# Designing an antibody against a Streptomyces zinc-ribbon protein

The starting design is an antibody Fv whose heavy chain (HC) rests on the strands and a neighbouring loop of the target, while its light chain (LC) reaches that loop and short helices. The target is a zinc-ribbon domain-containing protein from an unclassified Streptomyces, possibly just one domain of it. All structures and binding outcomes here come from computation, not measurement.

Target: MTRRTRFLVNEHPVIAAQWHPELNTELNLTLIGPGSHKSAFWQCDEGHVWQAQIHSLVAGTGCPQCAGYVPRGRAMRSQQPSMRDGCR

Starting design: VH: QVQLVQSGAEVKKPGSSVKVSCKASGGSDSSDYYSWVRQAPGQGLEWMGGIHLFPQKPNYAQKFQGRVTITADESTSTAYMELSSLRSEDTAVYYCARYKGLKKFKNFWGQGTLVTVSS VL: DIVMTQSPDSLAVSLGERATINCKSSQSIYYFLYKKYRLAWYQQKPGQPPKLLIYWASTRASGVPDRFSGSGSGTDFTLTISSLQAEDVAVYYCQQSFLSRPTFGQGTKVEIK

The predicted pose of the binder on its target:
């Protein structure tokens, strides 16, 4: 029997707080591990919505629009973010 | 400053449909959720449904499931609400609202659209 | 659906006095990630759309005067107007909003006594 002992909500609460409250109905946040390759929807403090894999956010990928290389939702995944005040 | 402009008042017969538009003058982005709320004369506020602009996913109040269709057109920054099989009790002012943010929450409301359903 | 129940239905308060409006949810509206309640308060004046006053139970929206405050825990929430002004005559609504389908309370009409 294999049991998960590492959970995103416990190890990375700041990342977990960006979980989109309405768009992830197929996933249970409380059961997600930080290394998961599953894609989820995220929302930053400015309200920007994007889709990315959980492990990518753990690796340091943040909101692409706050990073300044995606002005709209057309490219909804972080690729080469730069740090910006206000969203992080 | 008015950021949302809704289509004008309508008079409809029972059994017909109405489609109300809501245009965002400052444009739209992935942060936007458009909500539709109605208010019958002298009554309170009733949420009908809304749509997340990304990924264009609507959600509906259970009461209106099957009768309401909510869409958005990113190219025109316009959200739409269509209500079918109209009855006299659907007479109300229909508001759209644009929601932004999660922790620091902001919203903006349209002026309202009166829909009158009468025989 | 989560039922939101306000009390009283109407309230008459002397100018400059304290107005208190209560709102009760039929079940928990606590969001564990933010450790906050998903409750908003709206003000609506005749012929106008609603205006957001309070979100997350106690956070004032931008531009809302300090005399408006929200509080509560569990399922019981309160909007307080510490010193009622003439421009505060309105109907006030509580709303639970997100994860589940949003619902409004029935409204509380506030008038000058």
């Amino acid at each position: 029997m294999t049991r998960r002992t590492r959970f995103l909500v416990n190890e990375h609460p700041v990342i977990a707080a960006q979980w989109h409250p309405e768009l992830n109905t197929e996933l249970n946040l409380t059961l997600i591990g930080p290394g998961s390759h599953k894609s989820a929807f995220w929302q930053c403090d400015e309200g920007h919505v994007w889709q990315a894999q959980i492990h990518s956010l753990v690796a340091g990928t943040g909101c692409p629009q706050c990073a300044g290389y995606v002005p709209r939702g057309r490219a909804m995944r972080s690729q080469q973010p730069s740090m910006r005040d206000g969203c992080r | 400053q008015v950021q949302l402009v809704q289509s004008g008042a309508e008079v409809k017969k029972p059994g017909s449909s109405v489609k109300v538009s809501c245009k965002a003058s400052g444009g739209s982005d992935s942060s936007d959720y458009y909500s539709w709320v109605r208010q019958a004369p002298g009554q309170g506020l009733e949420w009908m449904g809304g749509i997340h602009l990304f990924p264009q996913k609507p959600n509906y109040a259970q009461k209106f499931q099957g009768r309401v269709t909510i869409t958005a057109d990113e190219s025109t920054s316009t959200a739409y609400m269509e209500l079918s099989s109209l009855r006299s009790e659907d007479t109300a002012v229909y508001y759209c609202a644009r929601y932004k943010g999660l922790k620091k929450f902001k919203n903006f409301w349209g002026q309202g659209t009166l829909v009158t359903v009468s025989s | 659906d989560i039922v939101m129940t306000q009390s009283p239905d109407s309230l008459a308060v002397s100018l400059g006095e304290r107005a208190t409006i209560n709102c009760k949810s039929s079940q928990s509206i606590y969001y564990f990630l933010y450790k906050k309640y998903r409750l908003a308060w709206y003000q609506q004046k005749p012929g106008q759309p609603p205006k957001l006053l309070i979100y997350w139970a106690s956070t004032r929206a931008s531009g809302v005067p300090d005399r408006f405050s929200g509080s509560g825990s569990g399922t019981d929430f309160t909007l307080t107007i510490s010193s009622l002004q003439a421009e505060d005559v309105a109907v006030y609504y509580c709303q639970q909003s997100f994860l589940s389908r949003p619902t409004f309370g029935q409204g509380t009409k506030v008038e000058i006594k």

Numbering runs sequentially along each chain, and residues without an HC or LC label belong to the target. Each trial modifies the current lead, initially the starting design, and is compared with it.

## The strand face and the Glu22 loop

Q: In trial 1, what does HC p.Ser30Thr + LC p.Phe98Tyr do? HC Ser30 hydrogen-bonds to the Val49 backbone and touches Met76, while LC Phe98 has no stable contact.

A: Predicted affinity is about the same, so the current lead stays. HC Thr30 keeps a hydroxyl and the Val49 bond, adding backbone pairing and packing there but leaving Met76. LC Tyr98 makes no lasting contact.

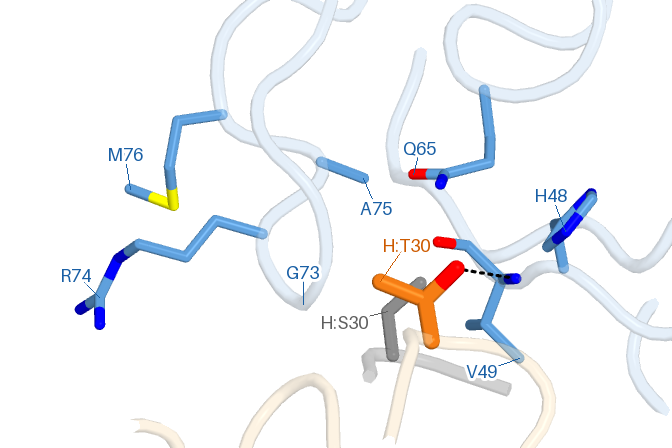
HC p.Ser30Thr beside Val49 and Met76, with the old side chain gray, the new one orange and target residues blue. In every panel, a dashed line is a polar contact in that particular model; some don't hold up in repeat predictions, and the text doesn't count them.

Q: Trial 2 makes HC p.Phe54Ala + HC p.Gly101Thr. HC Phe54, in CDR-H2, lies against Phe41, Val49, Trp50 and Met76; HC Gly101, in CDR-H3, grazes Gln43 and Gly47. What follows?

A: Predicted affinity decreases, and no reliable pose emerges. Removing the ring may uncover a hydrophobic patch, or threonine may crowd the space that glycine leaves open.

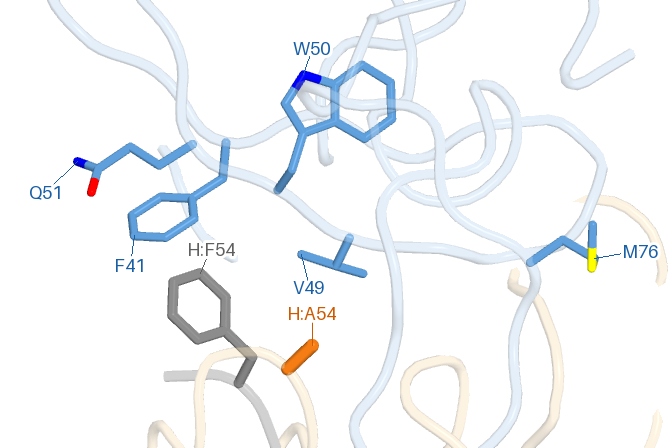
HC p.Phe54Ala with Phe41, Val49, Trp50 and Met76.

Q: HC Ser31 rests on Gly47 and His48, and HC Tyr99 has no regular partner. How does trial 3, HC p.Ser31Asn + HC p.Tyr99Arg, fare?

A: Predicted affinity increases, making this the current lead. HC Arg99 forms a salt bridge with Glu22, and HC Asn31 touches Gly47. The pose shifts, losing the hydrogen bonds from HC Ser30 to Val49 and LC Tyr34 to Ala17. Pairing the exposed acid plausibly helps, though neither mutation is tested alone.

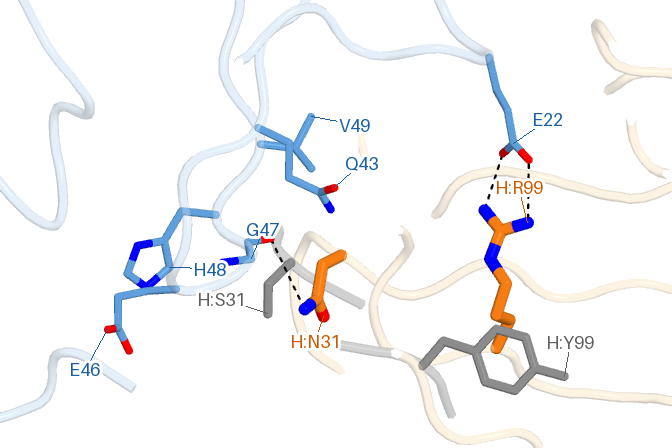
HC p.Ser31Asn + HC p.Tyr99Arg with Glu22, Gly47 and His48.

Q: What about HC p.His52Tyr + HC p.Leu102Lys in trial 4? HC His52 hydrogen-bonds to Glu22 and packs against it and Leu23; HC Leu102 leans on Pro21.

A: The pair decreases predicted affinity. Yet HC Tyr52 bonds to His20 and Glu22 and reaches Val49, while HC Lys102 bonds to the Ala17 and Gln43 backbones and pairs with Asp45. These added contacts do not explain the decline.

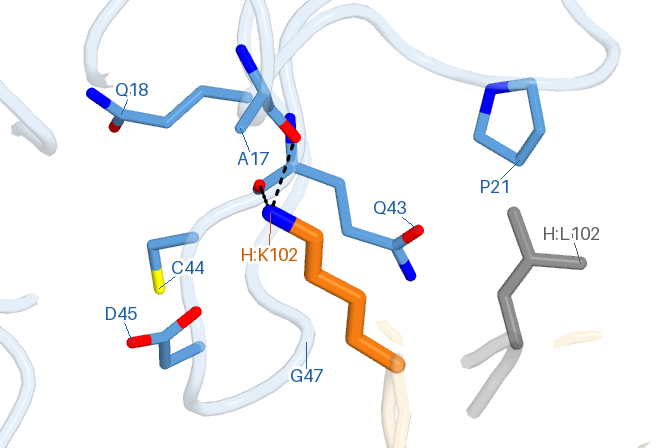
HC p.Leu102Lys with Ala17, Pro21, Gln43 and Asp45.

Q: Can methionine replace an aromatic ring? Trial 5 is HC p.Phe54Met + LC p.Phe32Met, where HC Phe54 covers Phe41, Val49 and Trp50, and LC Phe32 meets Val9, Leu29 and Thr30.

A: Here predicted affinity decreases. HC Met54 retains only Trp50, and LC Met32 loses steady contact. Flexible chains probably cover these surfaces less well than flat rings.

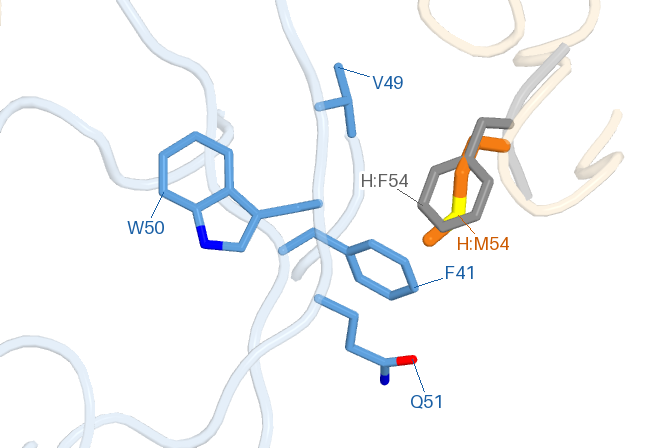
HC p.Phe54Met with Phe41, Val49 and Trp50.

## Around Pro21 and Glu22

Q: HC Leu102 and LC Tyr31 both sit against Pro21. What happens with HC p.Leu102Tyr + LC p.Tyr31Phe in trial 6?

A: A decrease in predicted affinity follows. HC Tyr102 spreads over His20, Pro21, Glu22 and Gln43, hydrogen-bonding to the last two, and LC Phe31 keeps Pro21. The contacts offer no clear cause.

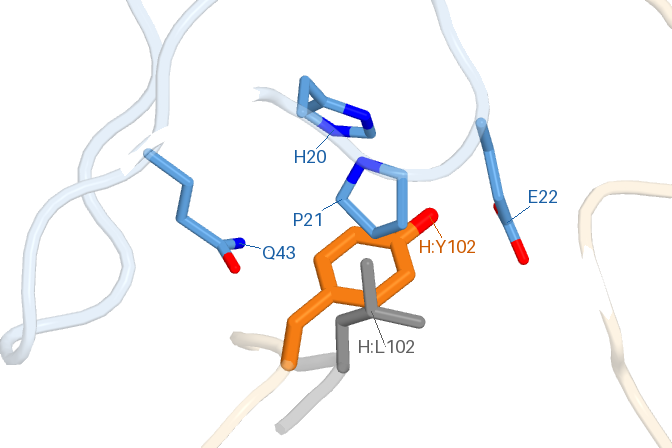
HC p.Leu102Tyr with His20, Pro21, Glu22 and Gln43.

Q: Trial 7 brings LC p.Tyr31Asn + LC p.Leu99Arg. LC Tyr31 packs against Pro21, while LC Leu99 only brushes Pro21 and Glu22. Which way does it go?

A: Predicted affinity decreases. LC Asn31 scarcely reaches Pro21, and LC Arg99 approaches Glu22 without a salt bridge. Lost ring packing may therefore go uncompensated.

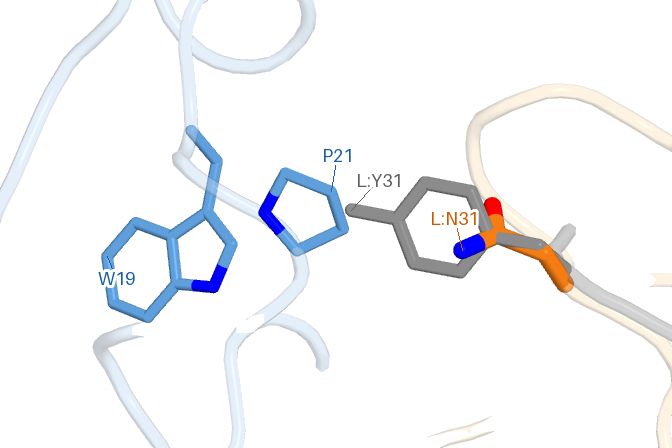
LC p.Tyr31Asn with Trp19 and Pro21.

Q: How does trial 8, HC p.Tyr33Lys + HC p.His52Trp + HC p.Leu102Lys, turn out? HC Tyr33 has no stable contact, HC His52 engages Glu22 and Leu23, and HC Leu102 touches Pro21.

A: The combination increases predicted affinity and becomes the current lead. HC Lys33 forms a salt bridge with Glu22. HC Trp52 keeps the Glu22 hydrogen bond and covers His20, Leu23 and Val49. HC Lys102 binds Ala17, Gln43 and Asp45 as in trial 4, so the difference between these trials likely lies with HC Lys33, HC Trp52 or both.

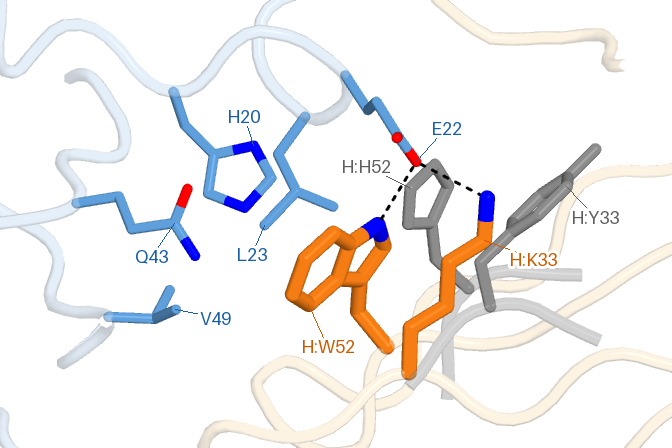
HC p.His52Trp + HC p.Tyr33Lys with His20, Glu22, Leu23 and Val49.

Q: Trial 9 combines HC p.Lys104Ala + LC p.Ser100Leu + LC p.Arg101Thr. Of the old residues, only LC Ser100 reaches the target, lightly, at Glu22. What is the effect?

A: Predicted affinity hardly moves, and the current lead is kept. LC Leu100 packs against Glu22 and Thr25, while the other two remain unengaged. That gain may be offset by losing the bond from HC Ser30 to Gly73 and the salt bridge from HC Lys103 to Asp45.

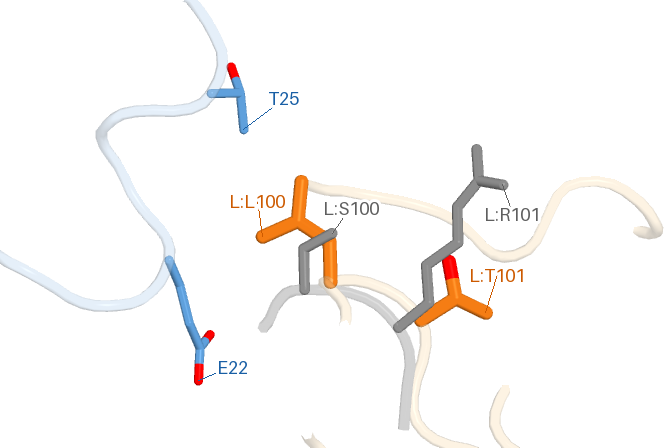
LC p.Ser100Leu + LC p.Arg101Thr with Glu22 and Thr25.

## The heavy-chain contacts and their surroundings

Q: HC Asn31 now touches His48 and hydrogen-bonds to Gln65 and the Val49 backbone. LC Leu33 rests on Ala16 and Leu29, and LC Leu99 skims Pro21 and Glu22. What comes of trial 10, HC p.Asn31Trp + LC p.Leu33Lys + LC p.Leu99Ile?

A: Predicted affinity decreases. HC Trp31 packs broadly but lacks the hydrogen bonds, LC Lys33 turns to Ala17 and Asp45, and LC Ile99 stays marginal. The pose shifts, and HC Lys102 and HC Lys103 lose their Asp45 salt bridges. The new contacts may simply displace better ones.

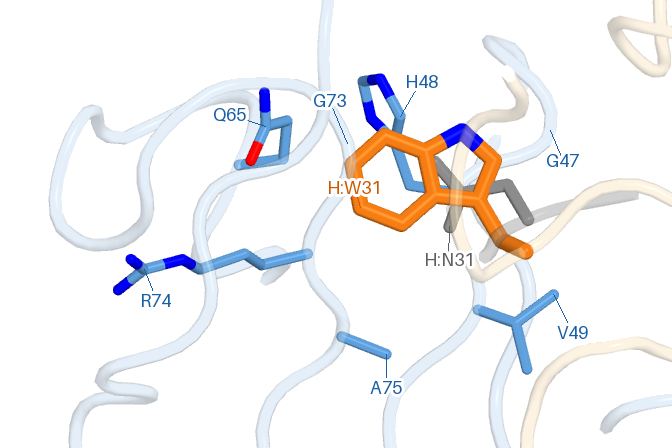
HC p.Asn31Trp with His48, Val49, Gln65 and Arg74.

Q: What does trial 11, HC p.Trp52His + LC p.Tyr34Asp + LC p.Leu99Ser, do? HC Trp52 spans His20, Glu22, Leu23 and Val49; both LC residues make only glancing contacts, including Pro21.

A: It decreases predicted affinity. HC His52 holds Glu22 and Leu23 but gives up His20 and Val49, and both LC positions disengage. Salt bridges from HC Lys102 to Asp45 and LC Arg38 to Glu22 also disappear. The smaller ring is a plausible contributor.

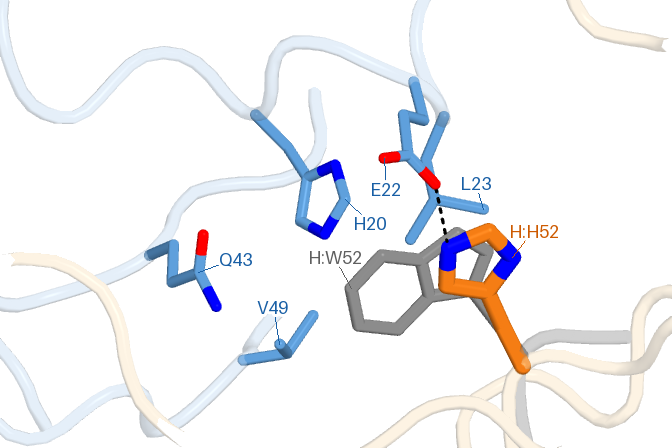
HC p.Trp52His with His20, Glu22, Leu23 and Val49.

Q: Trial 12 is HC p.Asp29Met + HC p.Asn31Asp. HC Asp29 grazes Gly73, and HC Asn31 contacts His48, Val49 and Gln65. How does the design respond?

A: Its predicted affinity decreases. HC Met29 finds no partner. HC Asp31 keeps His48 and Gln65 and pairs with Arg77, but drops the Val49 backbone bond, perhaps because aspartate lacks the amide's hydrogen-bond donor.

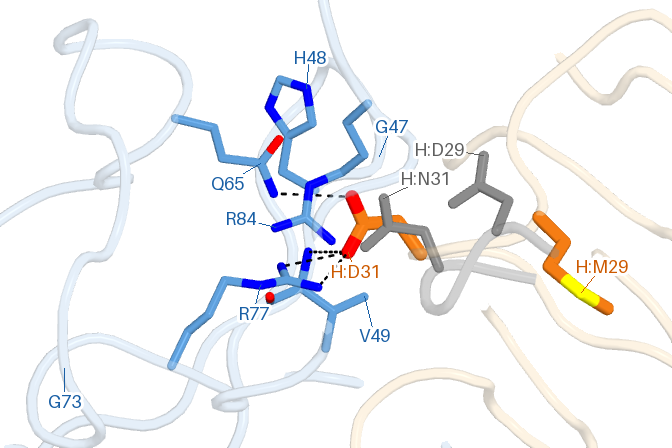
HC p.Asn31Asp + HC p.Asp29Met with Val49, Gln65, Gly73 and Arg77.

Q: HC Pro55 nestles against Leu23 and Phe41, and HC Lys102 links Ala17, Gln43 and Asp45. What follows HC p.Pro55Gly + HC p.Lys102His in trial 13?

A: Predicted affinity decreases sharply, with no dependable pose. Glycine may loosen CDR-H2 and remove packing, while histidine lacks lysine's reach and reliable charge. Their shares cannot be separated.

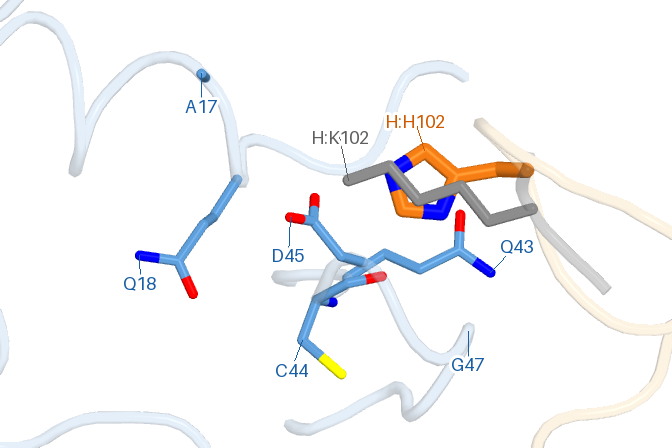
HC p.Lys102His with Ala17, Gln43 and Asp45.

## CDR-H1 and CDR-L1

Q: Neither HC Ser28 nor LC Tyr30 makes steady contact with the target. What does trial 14, HC p.Ser28Leu + LC p.Tyr30Leu, do?

A: Predicted affinity increases, and this becomes the current lead. Neither leucine engages the target, although LC Phe32 gains packing against Leu29. An indirect effect on loop shape is possible, but the contacts leave the cause open.

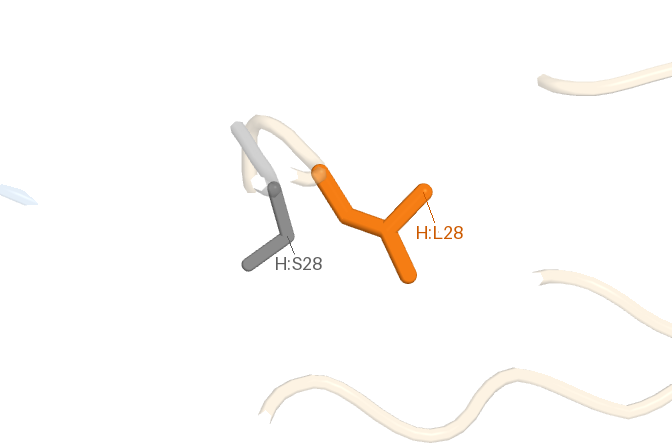
HC p.Ser28Leu, with no target residue near enough to draw.

Q: And trial 15, LC p.Tyr31Phe + LC p.Tyr34Asp? LC Tyr31 lies on Pro21, and LC Tyr34 just reaches Ala17.

A: Predicted affinity is essentially unchanged, so the current lead stands. LC Phe31 only brushes Pro21, and LC Asp34 has no partner. The salt bridges lost in trial 11 vanish again, hinting that they are dispensable and that the other mutations in trials 6 and 11 mattered more.

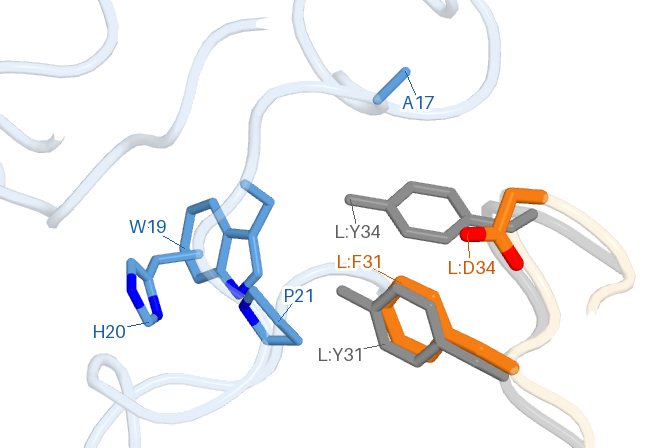
LC p.Tyr31Phe + LC p.Tyr34Asp with Ala17 and Pro21.

## What the target wants

The best design comes from trial 14 and carries the mutations of trials 3, 8 and 14. Its predicted affinity is far above that of the starting design, and its interface is modelled with confidence.

Final design: VH: QVQLVQSGAEVKKPGSSVKVSCKASGGLDSNDKYSWVRQAPGQGLEWMGGIWLFPQKPNYAQKFQGRVTITADESTSTAYMELSSLRSEDTAVYYCARRKGKKKFKNFWGQGTLVTVSS VL: DIVMTQSPDSLAVSLGERATINCKSSQSILYFLYKKYRLAWYQQKPGQPPKLLIYWASTRASGVPDRFSGSGSGTDFTLTISSLQAEDVAVYYCQQSFLSRPTFGQGTKVEIK

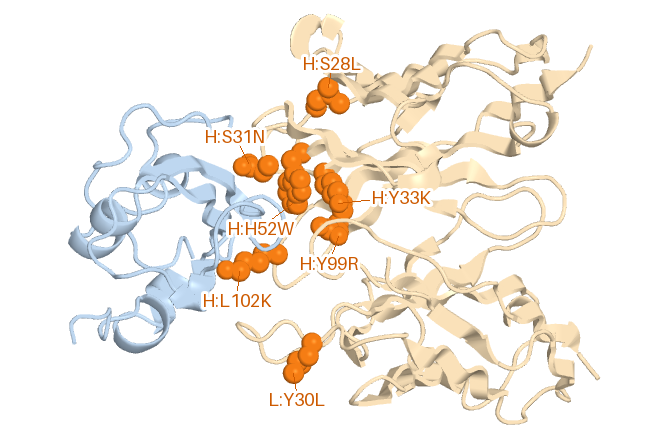
The final complex, with the target pale blue, the binder pale orange and side chains that differ from the start as orange spheres.

Since every trial changes several residues, single-position lessons remain inferences. The predictions favor positive charges around Glu22, from HC Lys33 and HC Arg99, and a long HC Lys102 reaching Ala17, Gln43 and Asp45. They favor rings on the nonpolar surfaces: HC Trp52 over His20, Leu23 and Val49, HC Phe54 over Phe41, Val49 and Trp50, and HC Pro55 against Leu23 and Phe41.

At the edges, they favor an amide at HC 31 for Val49 and Gln65, an aromatic at LC 31 near Pro21, and hydrophobic LC Phe32 and LC Leu33 near Leu29. They disfavor designs that shrink the CDR-H2 rings, replace them with flexible chains, or trade the hydrogen bonds of HC Asn31 for bulk or charge. Extra contacts alone do not ensure higher predicted affinity.